Student: The target is a Thoeris anti-defense 2-like domain-containing protein from Lactobacillaceae: MNIRDAILQAKKDGLCITRKSMPNSYFYPTNGVGRTIICRENGSFVVPGWEPQLNDLIATDWKISTVKPEKITDSQLERWSADMIENLKKEADKASK

The starting nanobody, numbered sequentially like the target, is: DVQLVESGGGLVQAGGSLRLSCAASGFTFGNYAMIWGRQAPGKGREWVSGIGSFGGRTYYASSVKGRFTISRDNAKNTLYLQMNNLKPEDTALYYCATLALTSASSKNVRPYWGQGTQVTVSS

Backbone model:
């Protein structure tokens, strides 16, 4: 099905969507700060801010999954943002020359 | 492709101020944390300041805290570093960096670096 119909149906039950071409990626679109969340098969948070490309938006192999995302809180998003800063700090500090 | 382009560097006297800019493209800027780093001649890279996505919390190295201010304008895809009370020790190539997704199907972020803008502080 197209992405619009997949989202509308999945949201009725709070479920992620997925694509047949991406069988291990689970997407949970939101209007919140985290935008579209990527989850694991068990519903655990992976990364916020998934950026769809044209081919994702027009694809017809979208489907509803059985994956229910864990509740995403402001403190989880803040923690992820802080982890990004710490990772960038480590990358900056690696070079000695 | 992710592209980061720094500007605003130059020669300034000690005690002076500069404002650096980092123009970002090829990704949704507001979704990603950003940092400023610097590299002095003959030295390794040094983390300077960071700003988070989602609420914009700011972080500073102890050597610049109280003197430098990081900010971002997500509508303009631009990161800023306001540098006040500059010291000769602040002389370095200043660069911005981010972690960004490499494709829509990727779950992993990877680092991207700008080429830098030179700041020279004379005594």
């Amino acid at each position: 099905m197209n992405i619009r119909d997949a989202i509308l149906q999945a949201k009725k039950d709070g479920l992620c969507i997925t694509r047949k071409s991406m069988p291990n990626s689970y997407f949970y679109p939101t209007n919140g700060v985290g935008r579209t969340i990527i989850c694991r098969e068990n519903g655990s948070f992976v990364v916020p801010g998934w950026e769809p490309q044209l081919n994702d938006l027009i694809a017809t192999d979208w489907k509803i999954s059985t994956v229910k995302p864990e509740k995403i809180t402001d403190s989880q998003l803040e923690r992820w943002s802080a982890d990004m800063i710490e990772n960038l700090k480590k990358e900056a500090d690696k070079a000695s020359k | 492709d992710v592209q980061l382009v720094e500007s605003g560097g130059g020669l300034v006297q000690a005690g002076g101020s500069l404002r650096l800019s980092c123009a970002a493209s090829g990704f949704t800027f507001g979704n990603y944390a950003m940092i400023w780093g610097r590299q002095a001649p003959g030295k390794g890279r040094e983390w300077v300041s960071g700003i988070g996505s989602f609420g914009g919390r700011t972080y500073y190295a102890s050597s610049v805290k109280g003197r430098f201010t990081i900010s971002r304008d997500n509508a303009k895809n631009t990161l800023y570093l306001q540098m006040n009370n500059l010291k000769p020790e602040d002389t370095a190539l200043y660069y911005c960096a981010t972690l960004a997704l490499t494709s829509a199907s990727s779950k992993n972020v990877r680092p991207y670096w700008g080429q830098g803008t030179q700041v020279t502080v004379s005594s």

Tutor: All structures and outcomes here come from computation rather than experiment.

Student: The first mutant makes binder edits I35Y, F54Y, A104L and K107E. Originally, I35 meets target L88, F54 target V33, P48, L77 and W80, and A104 target W50, while K107 has no steady partner. Does binding improve over the starting baseline?

Tutor: No, predicted binding declines sharply. No reliable pose emerges, so the new contacts are unknown and no single edit can be blamed.

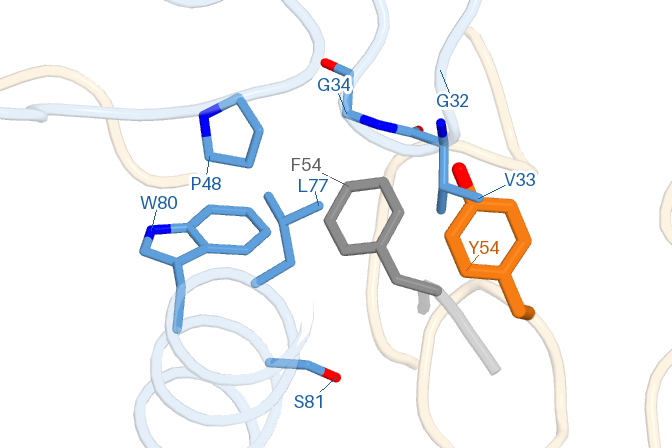
Binder F54Y overlaid on the baseline pose near target V33, P48, L77 and W80, with the old side chain gray, the new orange and target residues blue. Each close-up shows one of several predicted models, with close polar atoms joined by dashes; the discussion ignores those that don't recur across predictions.

Student: Take I35Y, S53A and L99E. I35 touches target L88, the S53 backbone hydrogen-bonds to target S81, and L99 lies against target M84 and L88. These edits would impair recognition. True?

Tutor: True, modelled recognition is badly impaired, with no dependable pose. A charge or a bulky ring may suit that nonpolar face of the target helix poorly.

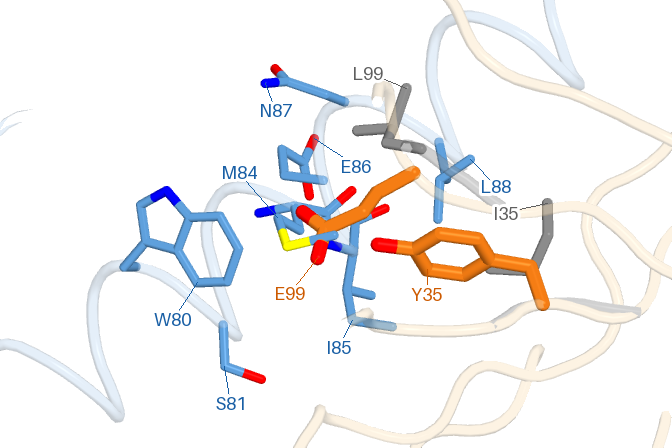
Binder I35Y and L99E overlaid on the baseline pose near target M84 and L88.

Student: A33 rests against target M84 and I85, G52 grazes target S81 and I85, and A104 meets target W50. Do A33V, G52E and A104L reduce binding?

Tutor: Yes, they are predicted to reduce it. The pose is uncertain, but each edit enlarges a small interface residue, so crowding is plausible.

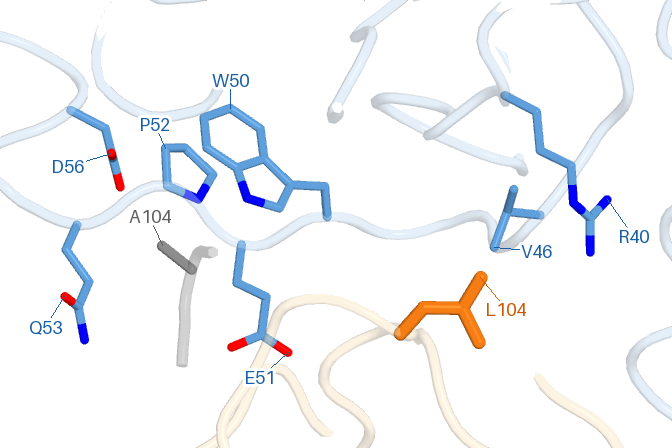
Binder A104L overlaid on the baseline pose near target V46 and W50.

Student: Would I regret ordering A33T, I35Y, F54Y and A104L? The old residues contact target M84 and I85, L88, the patch around W80, and W50, respectively.

Tutor: Probably; expected binding gets far worse, without a trustworthy pose. Every mutant carrying I35Y has fallen steeply, which casts suspicion on tyrosine there, although it never appears alone.

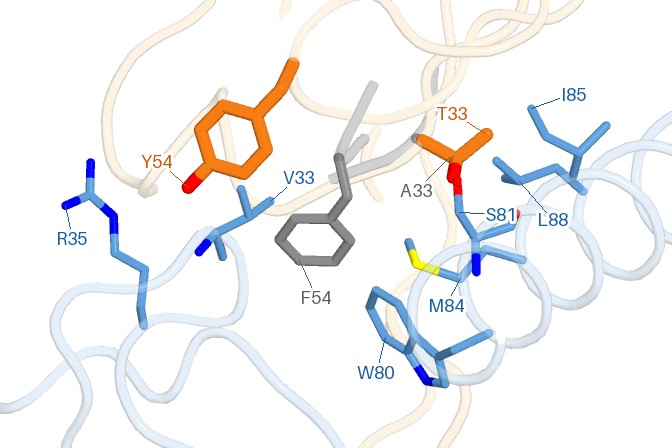
Binder F54Y and A33T overlaid on the baseline pose near target W80, M84 and I85.

Student: Y59 leans on target I85, and L101 skims target G49 and W50. Does the Y59F, L101D version bind better than the baseline?

Tutor: No, computed binding drops greatly, and the pose is unresolved. Phenylalanine removes a hydroxyl, while aspartate brings a charge that may be costly to shield from water. Either could matter.

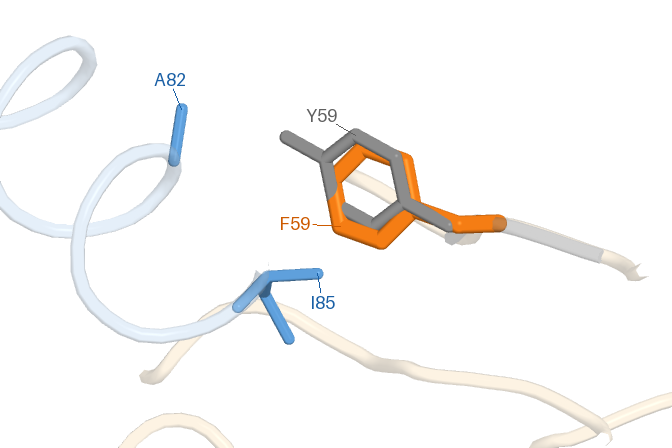
Binder Y59F overlaid on the baseline pose near target A82 and I85.

Student: In CDR2, G52 lies near target S81, F54 covers the patch around target W80, and Y59 meets target I85. G52H, F54P and Y59F would impair recognition. True?

Tutor: True, predicted recognition suffers. With no firm pose, I can only infer that histidine crowds the target helix, or that proline sacrifices aromatic contact and bends the loop.

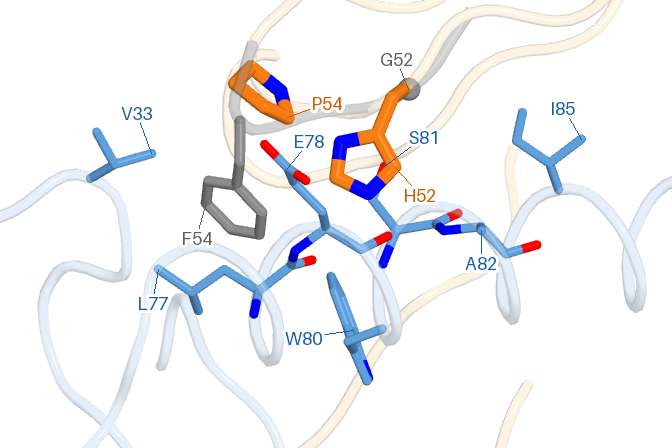
Binder F54P and G52H overlaid on the baseline pose near target L77, W80 and S81.

Student: T28 hydrogen-bonds to target E51, the A104 backbone bonds to target W50, and S106 brushes target I38. Do T28Y, A104V and S106F reduce binding?

Tutor: Yes, in the prediction, so the start remains the baseline. The new contacts are uncertain. Valine, like leucine, may be too large at binder position 104, though the added rings could also interfere.

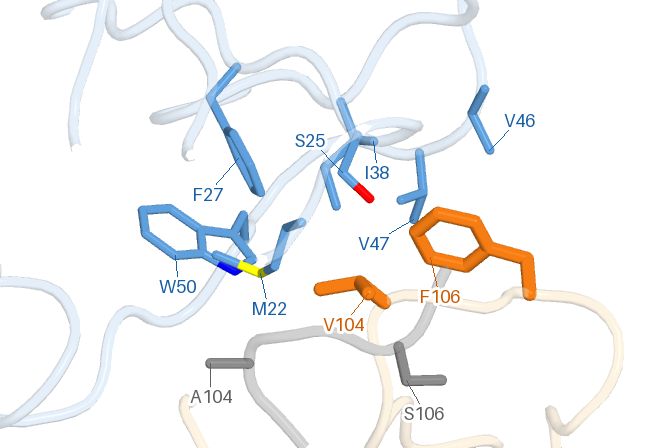
Binder A104V and S106F overlaid on the baseline pose near target F27, I38 and W50.

Student: Would I regret ordering G26L, Y32R, K107H and N108E? Of the old residues, only Y32 has steady partners, target E51 and M84.

Tutor: No, predicted binding improves, and this becomes the baseline. H107 hydrogen-bonds to target S25 and the backbone of target N24, and rests on target V46. The binder's A104 backbone gains a bond to target S25. Binder L26, R32 and E108 make no steady contact, so histidine may be responsible, but it isn't isolated.

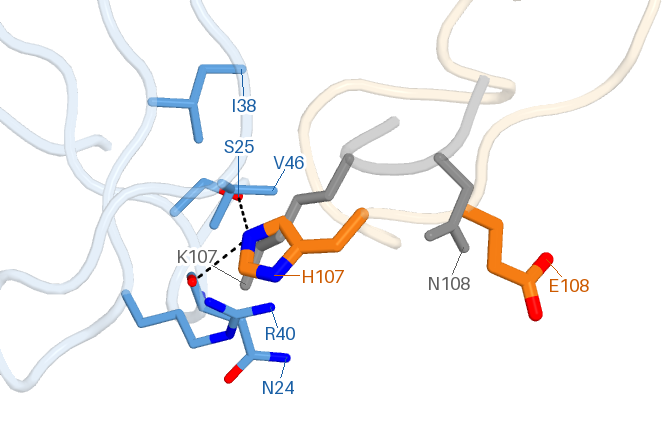
Binder K107H and N108E with target N24, S25, R40 and V46.

Student: Does adding F27H, F54M and L99Y improve on that baseline? Binder F27 grazes target E51, F54 covers target V33, P48, L77 and W80, and L99 meets target M84 and L88.

Tutor: No, modelled binding declines. H27 still grazes target E51, but M54 loses target P48 and W80, and Y99 trades target L88 for W80. A104 stops resting on target W50, though S53 gains a hydrogen bond to target S81. The lost nonpolar contact probably outweighs the gains.

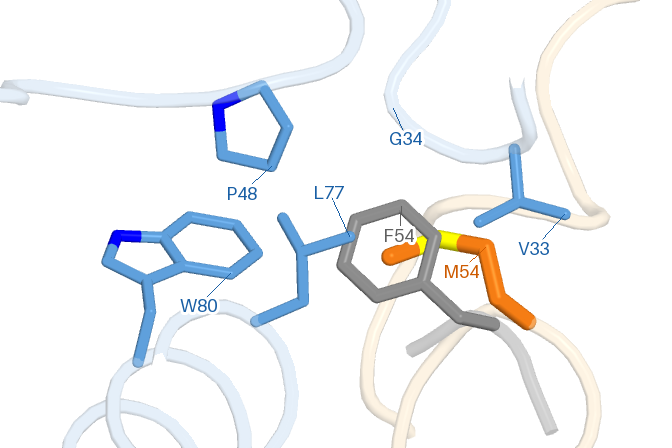
Binder F54M with target V33, P48, L77 and W80.

Student: T28 hydrogen-bonds to target E51, and I35 touches target L88. T28K with I35L would impair recognition. True?

Tutor: Not true; predicted recognition stays about steady, and the baseline is kept. K28 loses the bond, but binder R32 forms a salt bridge with target E51, perhaps compensating. L35 reaches target L88 and K89, suggesting that a similarly sized aliphatic side chain fits this framework position.

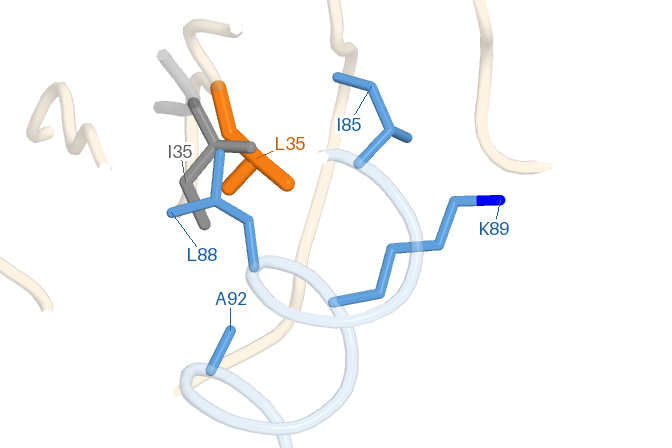
Binder I35L with target L88 and K89.

Student: A97 just reaches target L88, while H107 engages target N24, S25 and V46. Do A97K and H107E reduce binding?

Tutor: Yes, computed binding falls steeply, leaving no credible pose. Lysine may push a long, charged side chain toward a nonpolar spot, and glutamate may fail to replace the histidine ring's contacts.

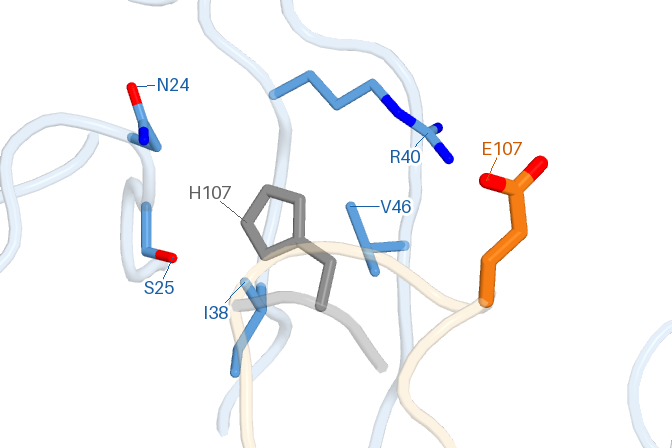
Binder H107E overlaid on the baseline pose near target N24, S25 and V46.

Student: R57 lightly contacts target E78, and S105 sits against target M22. Is R57K with S105M something I'd regret ordering?

Tutor: Not really; expected binding is essentially unchanged, and the baseline stays. K57 has no steady partner, and M105 still meets target M22. Apparently the arginine contributes little, and the longer methionine finds nothing extra to grip.

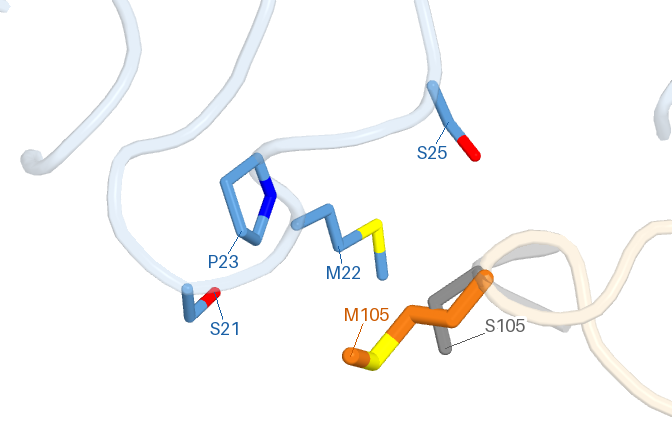
Binder S105M with target M22 and P23.

Student: Binder F27 and T28 both touch target E51, the former faintly. I35 meets target L88, and L99 target M84 and L88. Does the F27D, T28K, I35V, L99M version improve binding?

Tutor: No, predicted binding is far weaker, and the pose is unreliable. T28K is tolerated alongside I35L, so suspicion falls more on aspartate near the acidic target E51, or on a poorer fit around target L88.

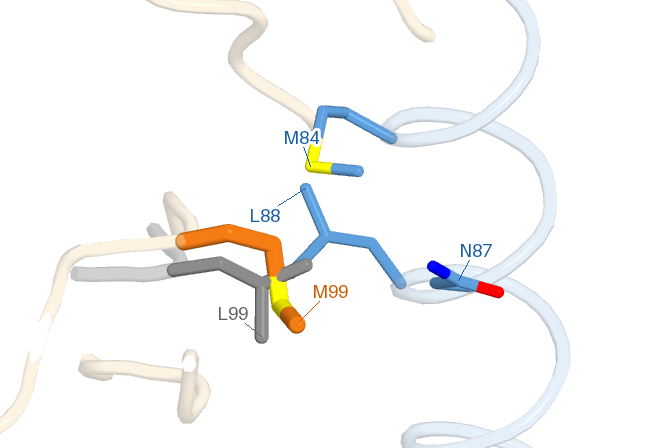
Binder L99M with target M84, N87 and L88.

Student: I35 contacts target L88, G52 skims target S81 and I85, and F54 occupies the patch around target W80. I35F, G52W and F54W would impair recognition. True?

Tutor: True, and severely, according to the prediction. No clear pose remains. All three edits add bulk against the target helix, where there may be little room, especially at the glycine.

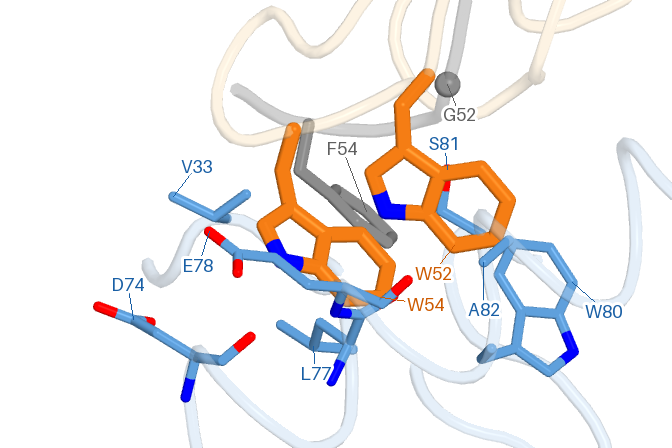
Binder F54W and G52W overlaid on the baseline pose near target L77, W80 and S81.

Student: R32 lacks a steady partner, and F54 touches target V33, P48, L77 and W80. Do R32Y and F54Y reduce binding?

Tutor: No, they increase predicted binding, and both enter the baseline. The restored Y32 brushes target W80, while Y54 keeps the patch and adds target E78 and S81. Either edit could be helping. The earlier losses involving F54Y therefore probably owe more to its companions.

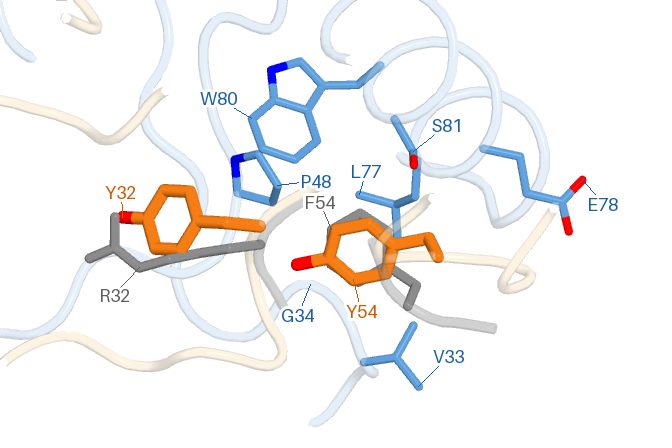
Binder F54Y and R32Y with target P48, L77, E78, W80 and S81.

Student: Would I regret ordering Y32V with G52K? Y32 makes only light contact with target W80, as G52 does with target S81 and I85.

Tutor: Probably; modelled binding gets much worse, with no convincing pose. Glutamate, histidine, tryptophan and lysine at binder position 52 all accompany losses. Given their differing chemistry, size is the likeliest common problem, though losing Y32 may contribute here.

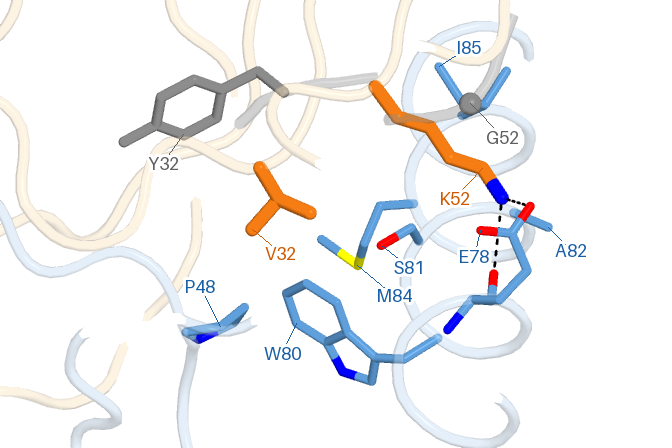
Binder G52K and Y32V with target W80, S81 and I85.

Student: N31 hydrogen-bonds to the backbone of target G49, and H107 engages target N24, S25 and V46. Does N31D with H107E bind better than the baseline?

Tutor: No, computed binding declines heavily, and the contacts can't be assigned. Aspartate lacks asparagine's side-chain hydrogen-bond donor, which may matter. Glutamate at binder position 107 again accompanies a steep loss, suggesting that negative charge suits that spot poorly.

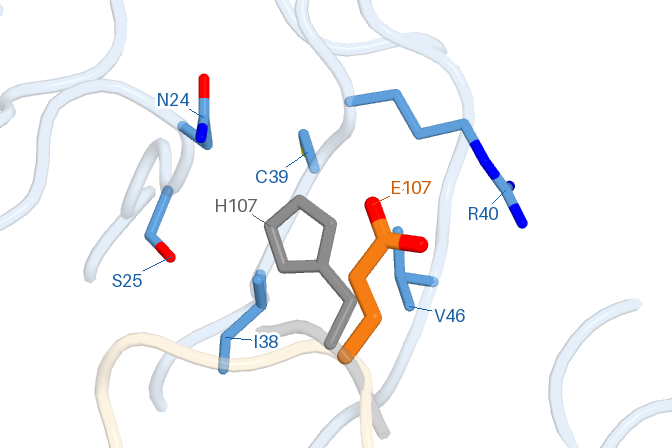
Binder H107E with target N24, S25, I38 and V46.

Student: Y54 covers target V33, P48, L77, E78, W80 and S81, L101 meets target V47, and H107 holds target N24, S25 and V46. Y54F, L101S and H107P would impair recognition. True?

Tutor: Not true; predicted recognition improves greatly, making this the baseline. P107 gives up histidine's hydrogen bonds and nestles against I38 and V46 on the target's strands. F54 keeps the nonpolar patch, and S101 still touches target V47. Binder Y32 settles onto target W80, and E108 forms a salt bridge with target R40. Proline may stiffen CDR3 in a useful shape, but these edits can't be separated.

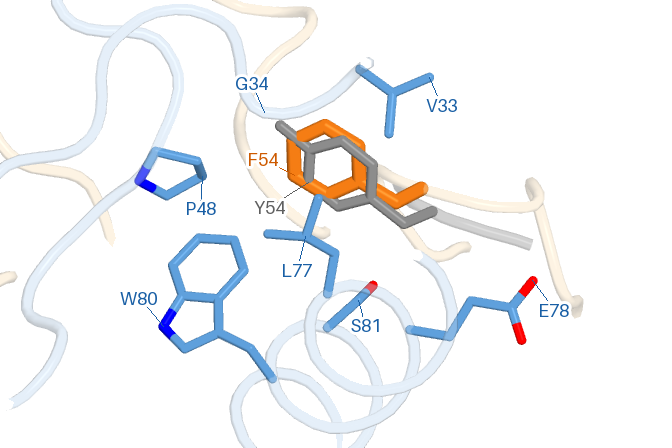
Binder Y54F with target V33, P48, L77 and W80.

Student: Which design is best overall?

Tutor: That last mutant, predicted to bind far better than the start. It carries G26L, L101S, K107P and N108E, with Y32 and F54 restored: DVQLVESGGGLVQAGGSLRLSCAASLFTFGNYAMIWGRQAPGKGREWVSGIGSFGGRTYYASSVKGRFTISRDNAKNTLYLQMNNLKPEDTALYYCATLASTSASSPEVRPYWGQGTQVTVSS

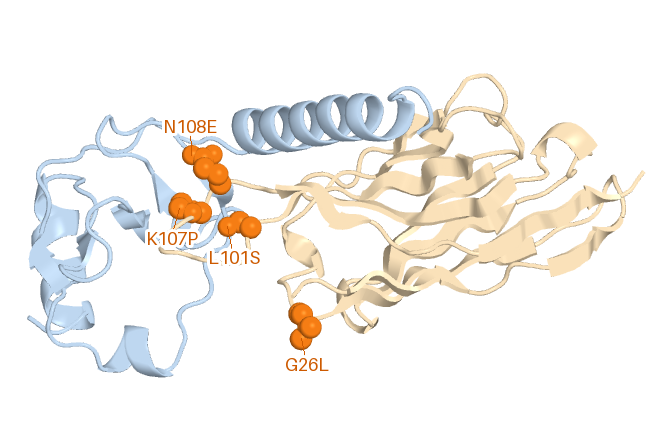
The final complex, with the target pale blue, the binder pale orange and side chains that differ from the start as orange spheres.

Student: So what does this target want from a binder?

Tutor: The predictions favor closely fitting nonpolar contact along the target helix: small A33 and aromatic Y59 against target I85, and isoleucine or leucine at binder position 35, together with L99, against target L88. Binder W47, P111 and W113 extend that surface over target K89, E91 and A92. Phenylalanine or tyrosine at binder position 54 suits target V33, P48, L77 and W80, with binder Y32 also meeting that tryptophan.

In CDR3, they favor small A104 against target F27 and W50, proline at 107 against target I38 and V46, and glutamate at 108 beside target R40. In CDR1, polar T28 and N31 hydrogen-bond to target E51 and G49.

They argue against replacing binder G52 or L99, putting rings at 35, enlarging 104, or placing acidic residues at 101 or 107. Because every mutant combines edits, each of these preferences remains an inference.